The target is the dihydrolipoamide acyltransferase component of a pyruvate/2-oxoglutarate dehydrogenase complex from Thermoprotei, possibly a single domain of it.

Target sequence: MIIQVPNSWDFNKFGYGIVADWYKKEGESVKEGEIICLIMVSKVRVEVKSNQSGKLVKIIANKGTKVKPGDALAEIE

Starting antibody Fv, numbered sequentially along each chain: VH: QVQLQQPGAELVKPGASVRLSCKASGYTFTDYDIYWVRQRPGQGLQSIGGINPENGETNFNERFKTKATLTVDKSSSIAYLQLNSLTSEDSAVYYCTRIIEDIGADALGYWGQGTLVTVSA VL: DIQMTQTTSSLSASLGDRVTISCRASQDIVILLNWYQQKPDGTVKLLIYYASVLHSGVSSRFSGSGSGTDYSLTIKNLEQEDIATYFCQQDEDDPGTFGGGTKLEIK

Modelled complex:
């Protein structure tokens, strides 16, 4: 199951966000609704919540990665 | 290849004014804000203010609102800092800087070499 | 104004060491924190923005961390070229304010 960048900003107006922090490590359990990472867009915090419970098996977009709505962030099993 | 060129030094008398220049090259001048930073001898960095070269809008550290004036010349790609009513307290290095390319980030990614202003009786 | 405090004004370390420089904001700045290096000749270079994002071309020996009011810069495998003064800057205000700096010397 791929967790994607939420559709939380207008890419055409604000451009790419930057993954600023991860609150979970590979191998950790994640609950549905839990904030798993922070994306900064034009100095605004975008908190990414998991839409499923499971185990975080892979971080796809590491800290410092530029991302847009819909990009893959992580894998949860 | 972004460059910000500043003259190395200015010697001025108390009570005078000075206008410091910052010649920008290697990018579209009106696309990025320019900020000015002061450093007195043996001291840390202190923000003066910034200017949007496209529309001339400025923002200032409150301490500098009456001491400093920021302007630009779009056609020559030069930013200016004018300092008024100089005293020995104004002797310092003055840097011009430009923000990084990331939209909405105001980190100062490019720095001039600084102009040493000496106010001497 | 948001006040930035670097309580350690100077610090000595040996080549190869790991050092950590601290910075505290007077209020929550929500990772809007930049780190700068000023060499002895006066040249200034951005190292880190958003508290932890390395600026292009900066060595991975540098890292930043923190949130809220407390932030740090870590330099590992200290090299001679790291002799400099390090400044934090909050970037929530316009213009942002700087900490007082931490001078790093190699003994």
């Amino acid at each position: 199951m791929i967790i994607q960048v939420p559709n939380s900003w207008d890419f055409n107006k604000f451009g790419y966000g930057i993954v600023a922090d991860w609150y979970k490590k590979e191998g950790e359990s994640v609950k549905e609704g839990e904030i798993i990472c922070l994306i900064m867009v034009s100095k605004v915090r975008v908190e990414v919540k998991s839409n499923q419970s499971g185990k975080l098996v892979k971080i796809i977009a590491n800290k410092g990665t530029k991302v847009k709505p819909g990009d893959a962030l992580a894998e949860i099993e | 290849q972004v460059q910000l060129q500043q003259p190395g030094a200015e010697l001025v008398k108390p009570g005078a004014s000075v206008r410091l220049s910052c010649k920008a090259s290697g990018y579209t001048f009106t696309d990025y804000d320019i900020y000015w930073v002061r450093q007195r001898p043996g001291q840390g960095l202190q923000s003066i203010g910034g200017i949007n070269p496209e529309n001339g809008e400025t923002n200032f550290n409150e301490r500098f609102k009456t001491k400093a004036t920021l302007t630009v010349d779009k056609s020559s790609s030069i930013a200016y800092l004018q300092l008024n009513s100089l005293t020995s307290e104004d002797s310092a290095v003055y840097y011009c800087t430009r923000i990084i390319e990331d939209i909405g980030a105001d980190a100062l990614g490019y720095w001039g070499q600084g102009t040493l202003v000496t106010v001497s009786a | 104004d948001i006040q930035m405090t670097q309580t350690t004004s100077s610090l000595s370390a040996s080549l190869g060491d790991r050092v950590t420089i601290s910075c505290r904001a007077s209020q929550d700045i929500v990772i809007l924190l930049n780190w700068y290096q000023q060499k002895p000749d006066g040249t200034v270079k951005l190292l880190i923005y958003y508290a932890s994002v390395l600026h292009s071309g900066v060595s991975s020996r540098f890292s930043g961390s923190g949130s809220g009011t407390d932030y740090s810069l870590t330099i590992k495998n200290l090299e001679q070229e790291d002799i400099a003064t390090y400044f934090c800057q909050q970037d929530e205000d316009d213009p942002g304010t700087f900490g007082g700096g931490t001078k790093l010397e190699i003994k």

All structures and shifts in binding described here are computed by a model that evaluates predicted interfaces, and none is measured.

The first variant combines light-chain Leu32→Asp in CDR-L1 with Tyr50→Gln in CDR-L2. Leu32 rests against target Lys43, and Tyr50 against target Ile18 and Met40. The variant scores below the parent sequence, which at this stage is the starting design. The model cannot place it reliably. Both changes trade nonpolar surface for polar groups, a plausible cost, but their effects cannot be separated.

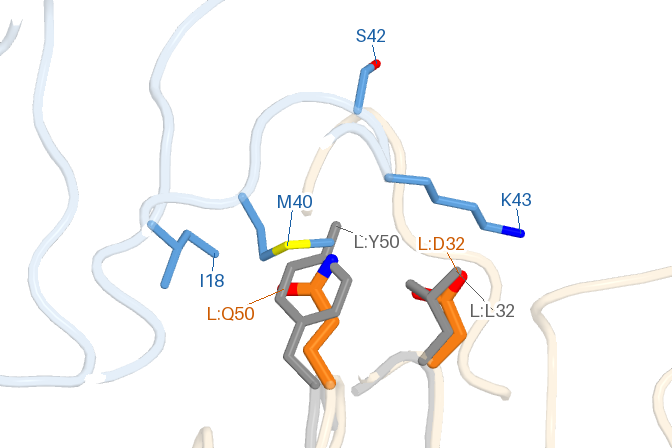
Light-chain Leu32→Asp and Tyr50→Gln near target Ile18, Met40, Ser42 and Lys43, with old side chains gray, new ones orange and target residues blue. The close-ups each come from a single predicted structure, whose polar contacts are dashed; the discussion ignores those that don't recur across predictions.

Heavy-chain Ile103→Val shortens a CDR-H3 residue that touches target Phe14, while light-chain Val53→Thr adds a hydroxyl to a CDR-L2 residue lying on target Ile18. The predicted effect is neutral, and the parent sequence is kept. Both replacements preserve a β-branched shape, which may explain the tolerance, although the variant's pose is uncertain.

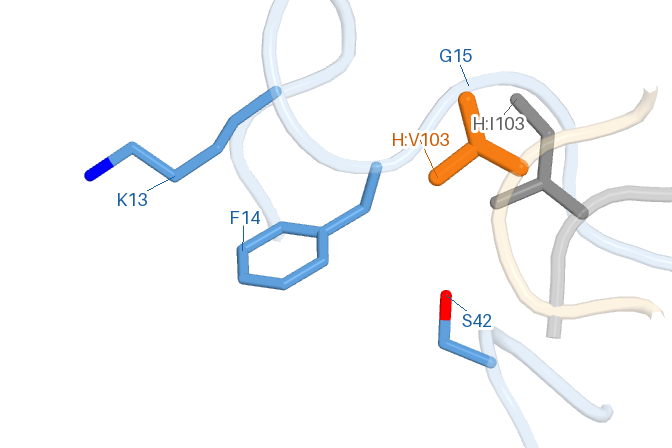
Heavy-chain Ile103→Val with target Lys13, Phe14, Gly15 and Ser42.

Light-chain Val53→Ser, made alone, puts a smaller polar side chain at that same contact with target Ile18. This variant ranks level with the parent sequence and is not adopted. Ser53 only grazes Ile18. Elsewhere in the light chain, Tyr49 gains a hydrogen bond to target Lys66 and the Gly66 backbone gains one to target Lys63, while Asp91 loses its salt bridge to target Lys43. Either the valine contributes little or these adjustments make up for it.

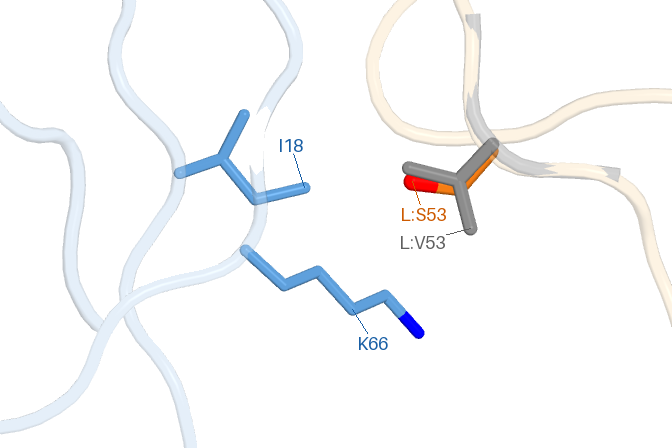
Light-chain Val53→Ser with target Ile18 and Lys66.

Light-chain Tyr50→Lys replaces the ring covering target Ile18 and Met40 with a flexible, positively charged side chain. The variant is predicted to bind worse, and no dependable pose emerges. Lysine probably covers these hydrophobic residues less well than a flat ring does, and it brings positive charge to a face already bearing lysines and an arginine.

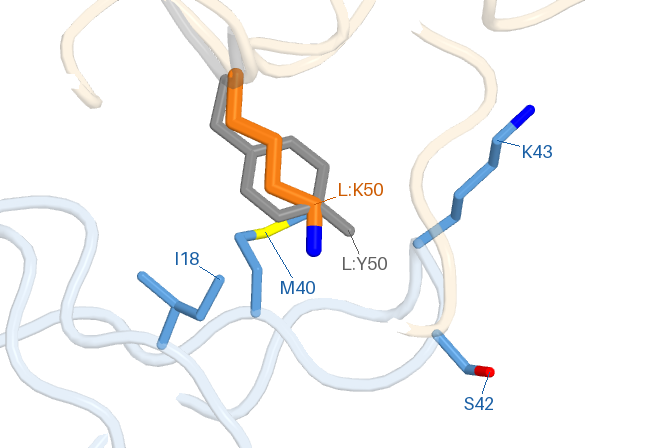
Light-chain Tyr50→Lys with target Ile18, Met40, Ser42 and Lys43.

The neighboring change, light-chain Tyr49→Arg, alters a framework residue that only brushes target Ile18. The ranking is essentially unchanged, so the parent sequence stays. Arg49 makes no persistent contact with the target. A positive charge seems tolerable here because the position lies at the margin of this interface.

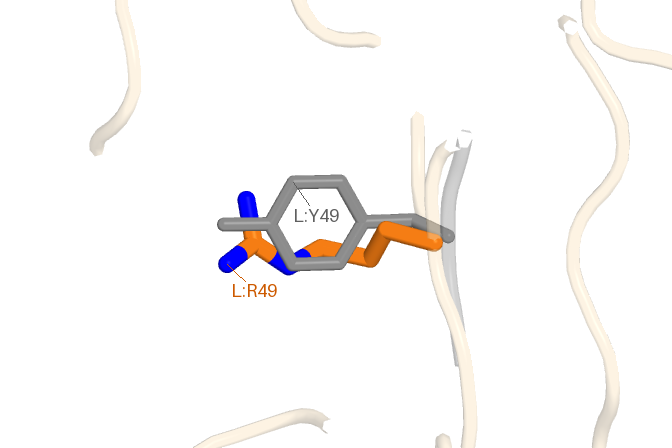
Light-chain Tyr49→Arg, with no target residue close enough to be drawn.

In CDR-L1, light-chain Ile31→Glu places an acid where isoleucine sits against target Met40. The predicted effect is negative. With the pose unresolved, the reason can only be inferred: a carboxylate is costly to remove from water, and methionine offers it no compensating charge.

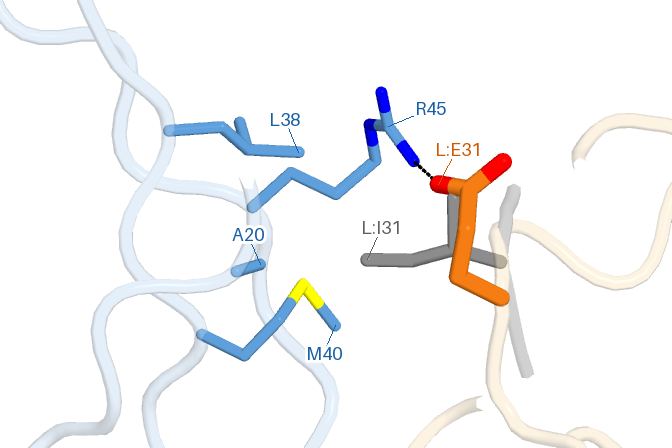
Light-chain Ile31→Glu with target Ala20, Leu38, Met40 and Arg45.

Heavy-chain Ile99→Val in CDR-H3 is paired with light-chain His55→Gln in CDR-L2. Neither original residue keeps a regular contact with the target. The variant scores about the same as the parent sequence and is set aside. Its placement is uncertain, but little effect is what one would expect from mild changes outside the contact surface.

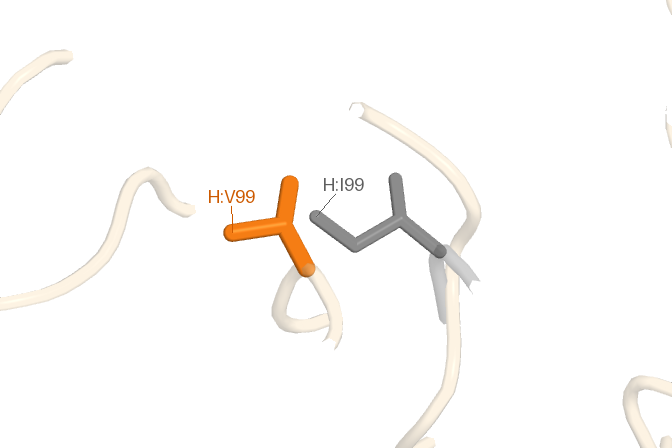
Heavy-chain Ile99→Val, with no target residue near enough to be shown.

Light-chain Ser52→Asp changes a CDR-L2 residue that hydrogen-bonds to the backbone of target Ala20 and lies against target Lys63. The variant ranks lower, and the model does not settle on a pose. Although aspartate could in principle pair with the lysine, it is larger than serine and cannot donate a hydrogen bond as a hydroxyl can. A close fit to the target backbone may matter more here than complementary charge.

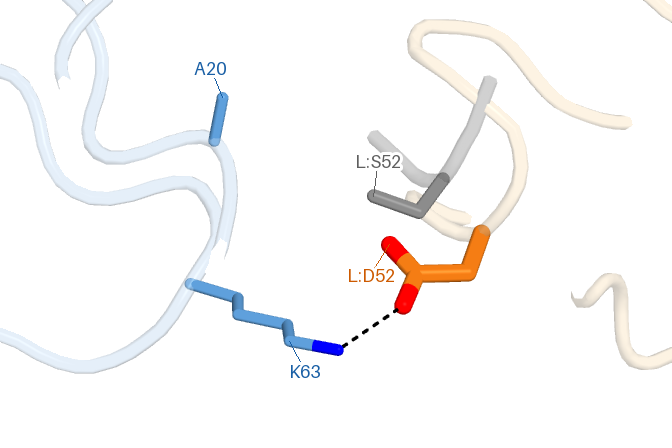
Light-chain Ser52→Asp with target Ala20 and Lys63.

Light-chain Tyr50→Asn tests a short, uncharged amide in place of the ring on target Ile18 and Met40. It scores below the parent sequence, without a reliable pose. Since both lysine and asparagine fall short as single changes, positive charge cannot be the whole explanation. The shared loss of the tyrosine, with its broad ring and its hydroxyl, is the likelier cause.

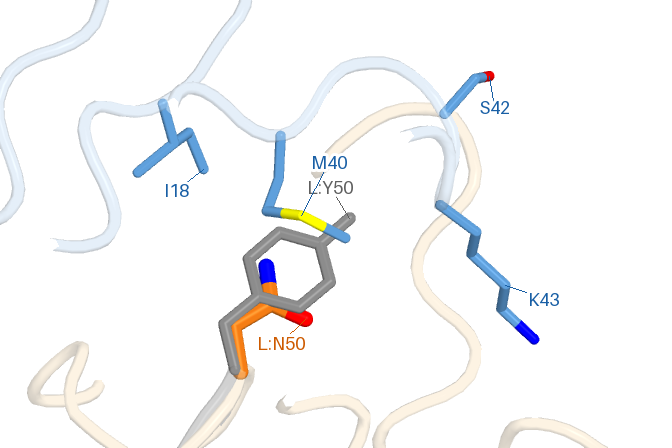
Light-chain Tyr50→Asn with target Ile18, Met40, Ser42 and Lys43.

Heavy-chain Gly104→Ser is combined with light-chain Leu32→Asp. The CDR-H3 glycine lightly touches target Ser42 and Lys43, and the leucine rests on Lys43. The pair is predicted to bind worse, and its position on the target is unclear. Asp32 has now appeared in two lower-ranking variants, suggesting that nonpolar contact with the lysine's hydrocarbon stem is more useful here than an opposite charge. Both variants carry another change, however, so the aspartate cannot be singled out.

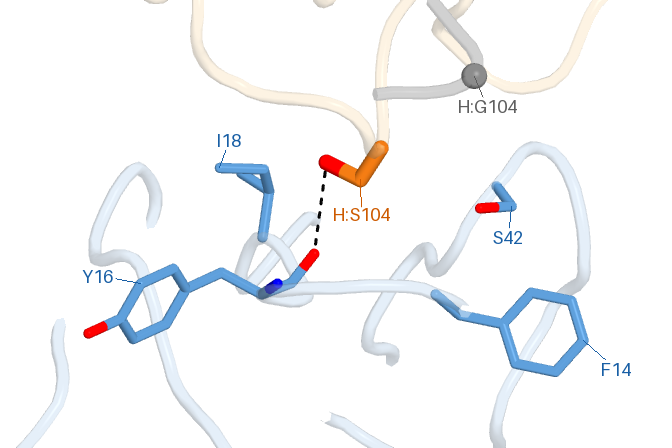
Heavy-chain Gly104→Ser with target Phe14, Tyr16, Ile18 and Ser42.

Heavy-chain Gly104→Ala adds just a methyl group at that glancing contact with target Ser42 and Lys43. The predicted effect is negligible, and glycine is retained. Alanine touches the same residues just as lightly, so there appears to be room for a methyl but little for it to gain.

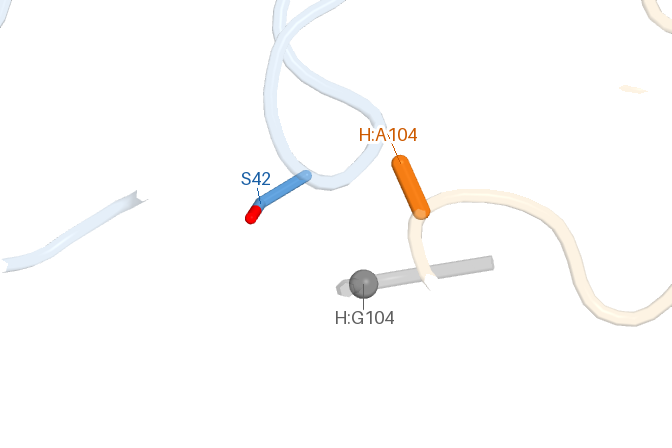
Heavy-chain Gly104→Ala with target Ser42.

Light-chain Val30→Trp and Ile31→Trp enlarge adjacent CDR-L1 residues that meet target Arg45 and Met40, respectively. This variant ranks lower than the parent sequence. No trustworthy pose is available, but neighboring indole rings may be too bulky for the space. Together with the glutamate result, this suggests that position 31 suits a moderately sized hydrophobic residue, though either tryptophan could be responsible.

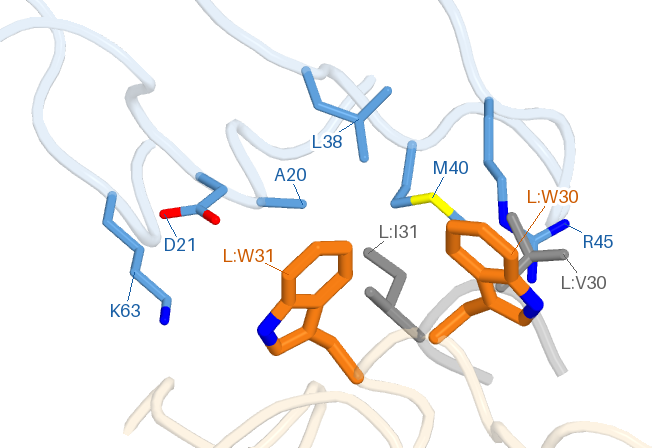
Light-chain Val30→Trp and Ile31→Trp with target Ala20, Leu38, Met40 and Arg45.

Heavy-chain Ile103→Leu keeps the size of the side chain on target Phe14 but moves its branch point one carbon outward. The variant scores far above the parent sequence and takes its place. Leu103 now lies against target Tyr16 and Lys66. In the light chain, Tyr50 gains a hydrogen bond to the backbone of target Lys43 and the Gly66 backbone gains one to target Lys63, while the salt bridge from Asp91 to Lys43 disappears.

The Gly66 and Asp91 differences also accompanied the neutral Val53→Ser change, so they are unlikely to explain the gain. Shape is the better candidate: leucine, lacking the β-branch of isoleucine and valine, may let CDR-H3 settle more comfortably on the target.

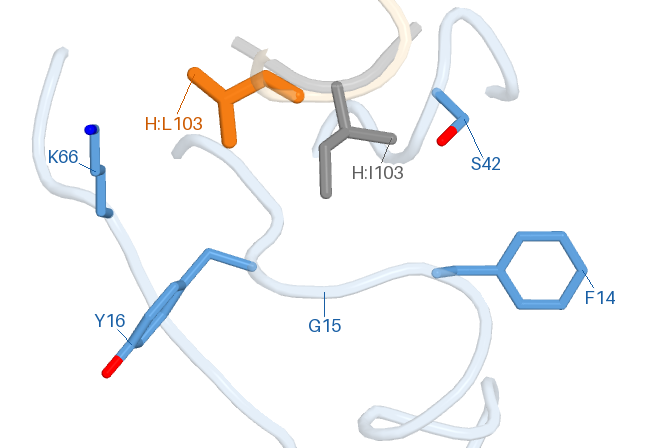
Heavy-chain Ile103→Leu with target Phe14, Tyr16, Ser42 and Lys66.

With Leu103 in place, light-chain Leu32→Ile and Tyr50→Phe are made together. Leu32 contacts target Lys43, while Tyr50 contacts target Ile18 and Lys43 and hydrogen-bonds to the Lys43 backbone. The predicted effect is negative, and neither change is kept.

The antibody shifts, bringing Ile32 onto target Met40 and Phe50 onto target Ile18 and Lys66. The backbone of heavy-chain Leu103 forms a hydrogen bond to target Ser42, and that of Gly104 bonds to the backbones of Phe14 and Ser42. However, Leu103 leaves target Tyr16, and light-chain Gly66 and Asp91 lose their backbone hydrogen bonds. The tyrosine hydroxyl, which phenylalanine lacks, may help fix the orientation, although the altered branching at position 32 could also be the cause.

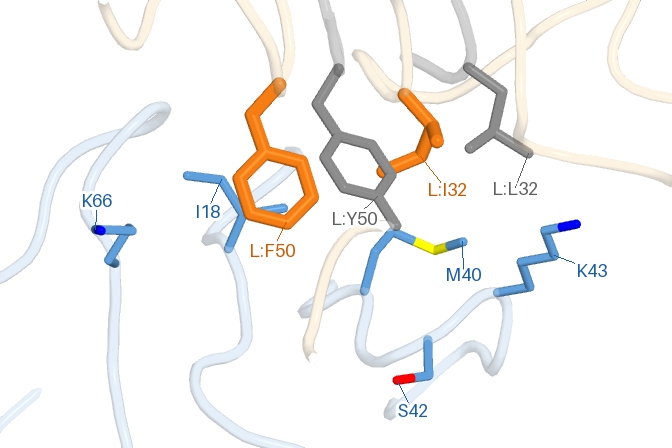
Light-chain Leu32→Ile and Tyr50→Phe with target Ile18, Met40, Lys43 and Lys66.

Heavy-chain Ala105→Pro in CDR-H3 is joined by light-chain Val30→Asp. The alanine has no lasting target contact, and in the current parent sequence the valine touches target Met40. This variant is predicted to bind far better and becomes the parent sequence.

In a shifted pose, Pro105 sits on target Ile18, and Asp30 lies along target Arg45 and forms a salt bridge with it. Heavy-chain Glu101 takes over from Asp102 as the salt-bridge partner of target Lys66, and Leu103 moves from target Tyr16 to Phe14. Light-chain Tyr49 now rests on Ile18, while Ile31 loses a contact with target Ala20. Proline plausibly stiffens the loop while adding nonpolar contact, and aspartate complements the arginine, but neither is tested alone.

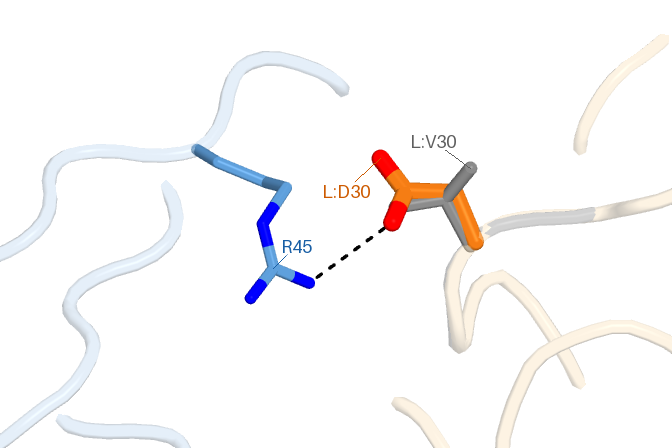
Light-chain Val30→Asp with target Arg45.

Heavy-chain Pro105→Met and light-chain Asp30→Trp put larger side chains at the contact with target Ile18 and the salt bridge with target Arg45. The variant scores far below the parent sequence and is discarded. Met105 finds no stable contact, while Trp30 spreads over target Leu38, Met40 and Arg45 without a salt bridge. As the pose moves, light-chain Ile31 gains target Ile18 and Ala20, but Tyr49 loses Ile18, Tyr50 loses Met40, and heavy-chain Glu101 parts from target Lys66. The added hydrophobic surface apparently cannot replace the lost charge pairing and loop restraint, though each change's share is unknown.

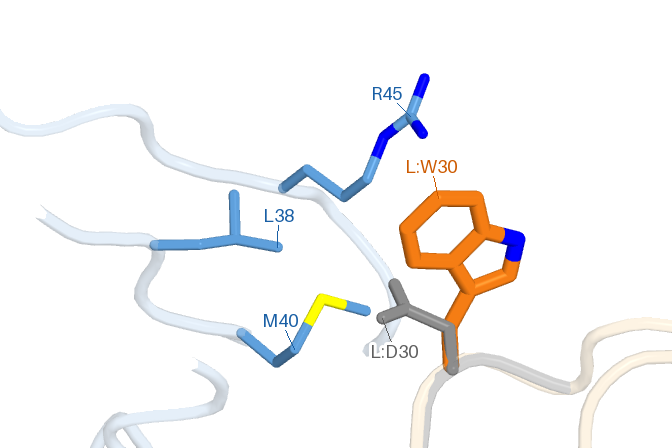
Light-chain Asp30→Trp with target Leu38, Met40 and Arg45.

The best design overall carries heavy-chain Ile103→Leu and Ala105→Pro with light-chain Val30→Asp. It is predicted to bind far better than the starting antibody, with moderate confidence in the modelled interface.

Final sequence: VH: QVQLQQPGAELVKPGASVRLSCKASGYTFTDYDIYWVRQRPGQGLQSIGGINPENGETNFNERFKTKATLTVDKSSSIAYLQLNSLTSEDSAVYYCTRIIEDLGPDALGYWGQGTLVTVSA VL: DIQMTQTTSSLSASLGDRVTISCRASQDIDILLNWYQQKPDGTVKLLIYYASVLHSGVSSRFSGSGSGTDYSLTIKNLEQEDIATYFCQQDEDDPGTFGGGTKLEIK

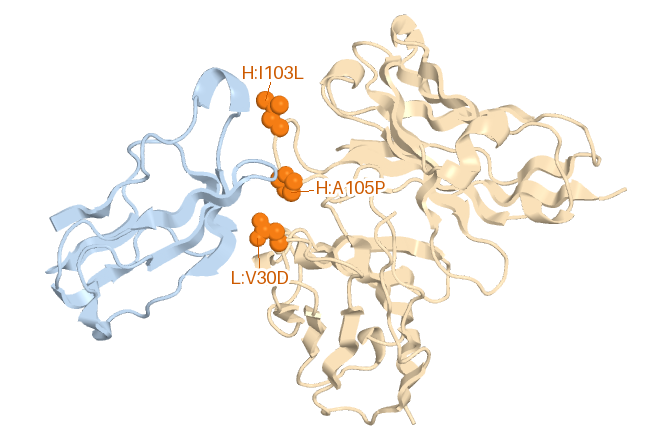
The final complex, with the target pale blue, the antibody pale orange and side chains that differ from the start shown as orange spheres.

On this target, the predictions favor well-fitted nonpolar cover for Ile18 and Met40 on the strands and for Phe14 on a helical segment. Light-chain Tyr50 spans Ile18 and Met40 and hydrogen-bonds to the backbone of target Ser42, and every variant that replaces it ranks lower. Light-chain Ile31 and Leu32 add aliphatic contact with Met40, while light-chain Tyr49 and heavy-chain Pro105 meet Ile18. Heavy-chain position 103, on Phe14, clearly favors leucine over isoleucine.

Around this patch, the favored design pairs acids with the target's basic residues: light-chain Asp30 with Arg45, heavy-chain Glu101 with Lys66, and heavy-chain Asp106 with Lys43, although none of these pairs is tested in isolation. Light-chain position 52 appears to need a small hydroxyl side chain, which hydrogen-bonds to target Lys63 and the Ala20 backbone.

The predictions argue against acids at light-chain positions 31 and 52 and, less certainly, 32, against removing Tyr50, and against the bulky replacements tried at light-chain 30 and 31 and heavy-chain 105. They favor shape complementarity on the hydrophobic patch, with negative charge placed where it can reach a basic partner without displacing a useful contact.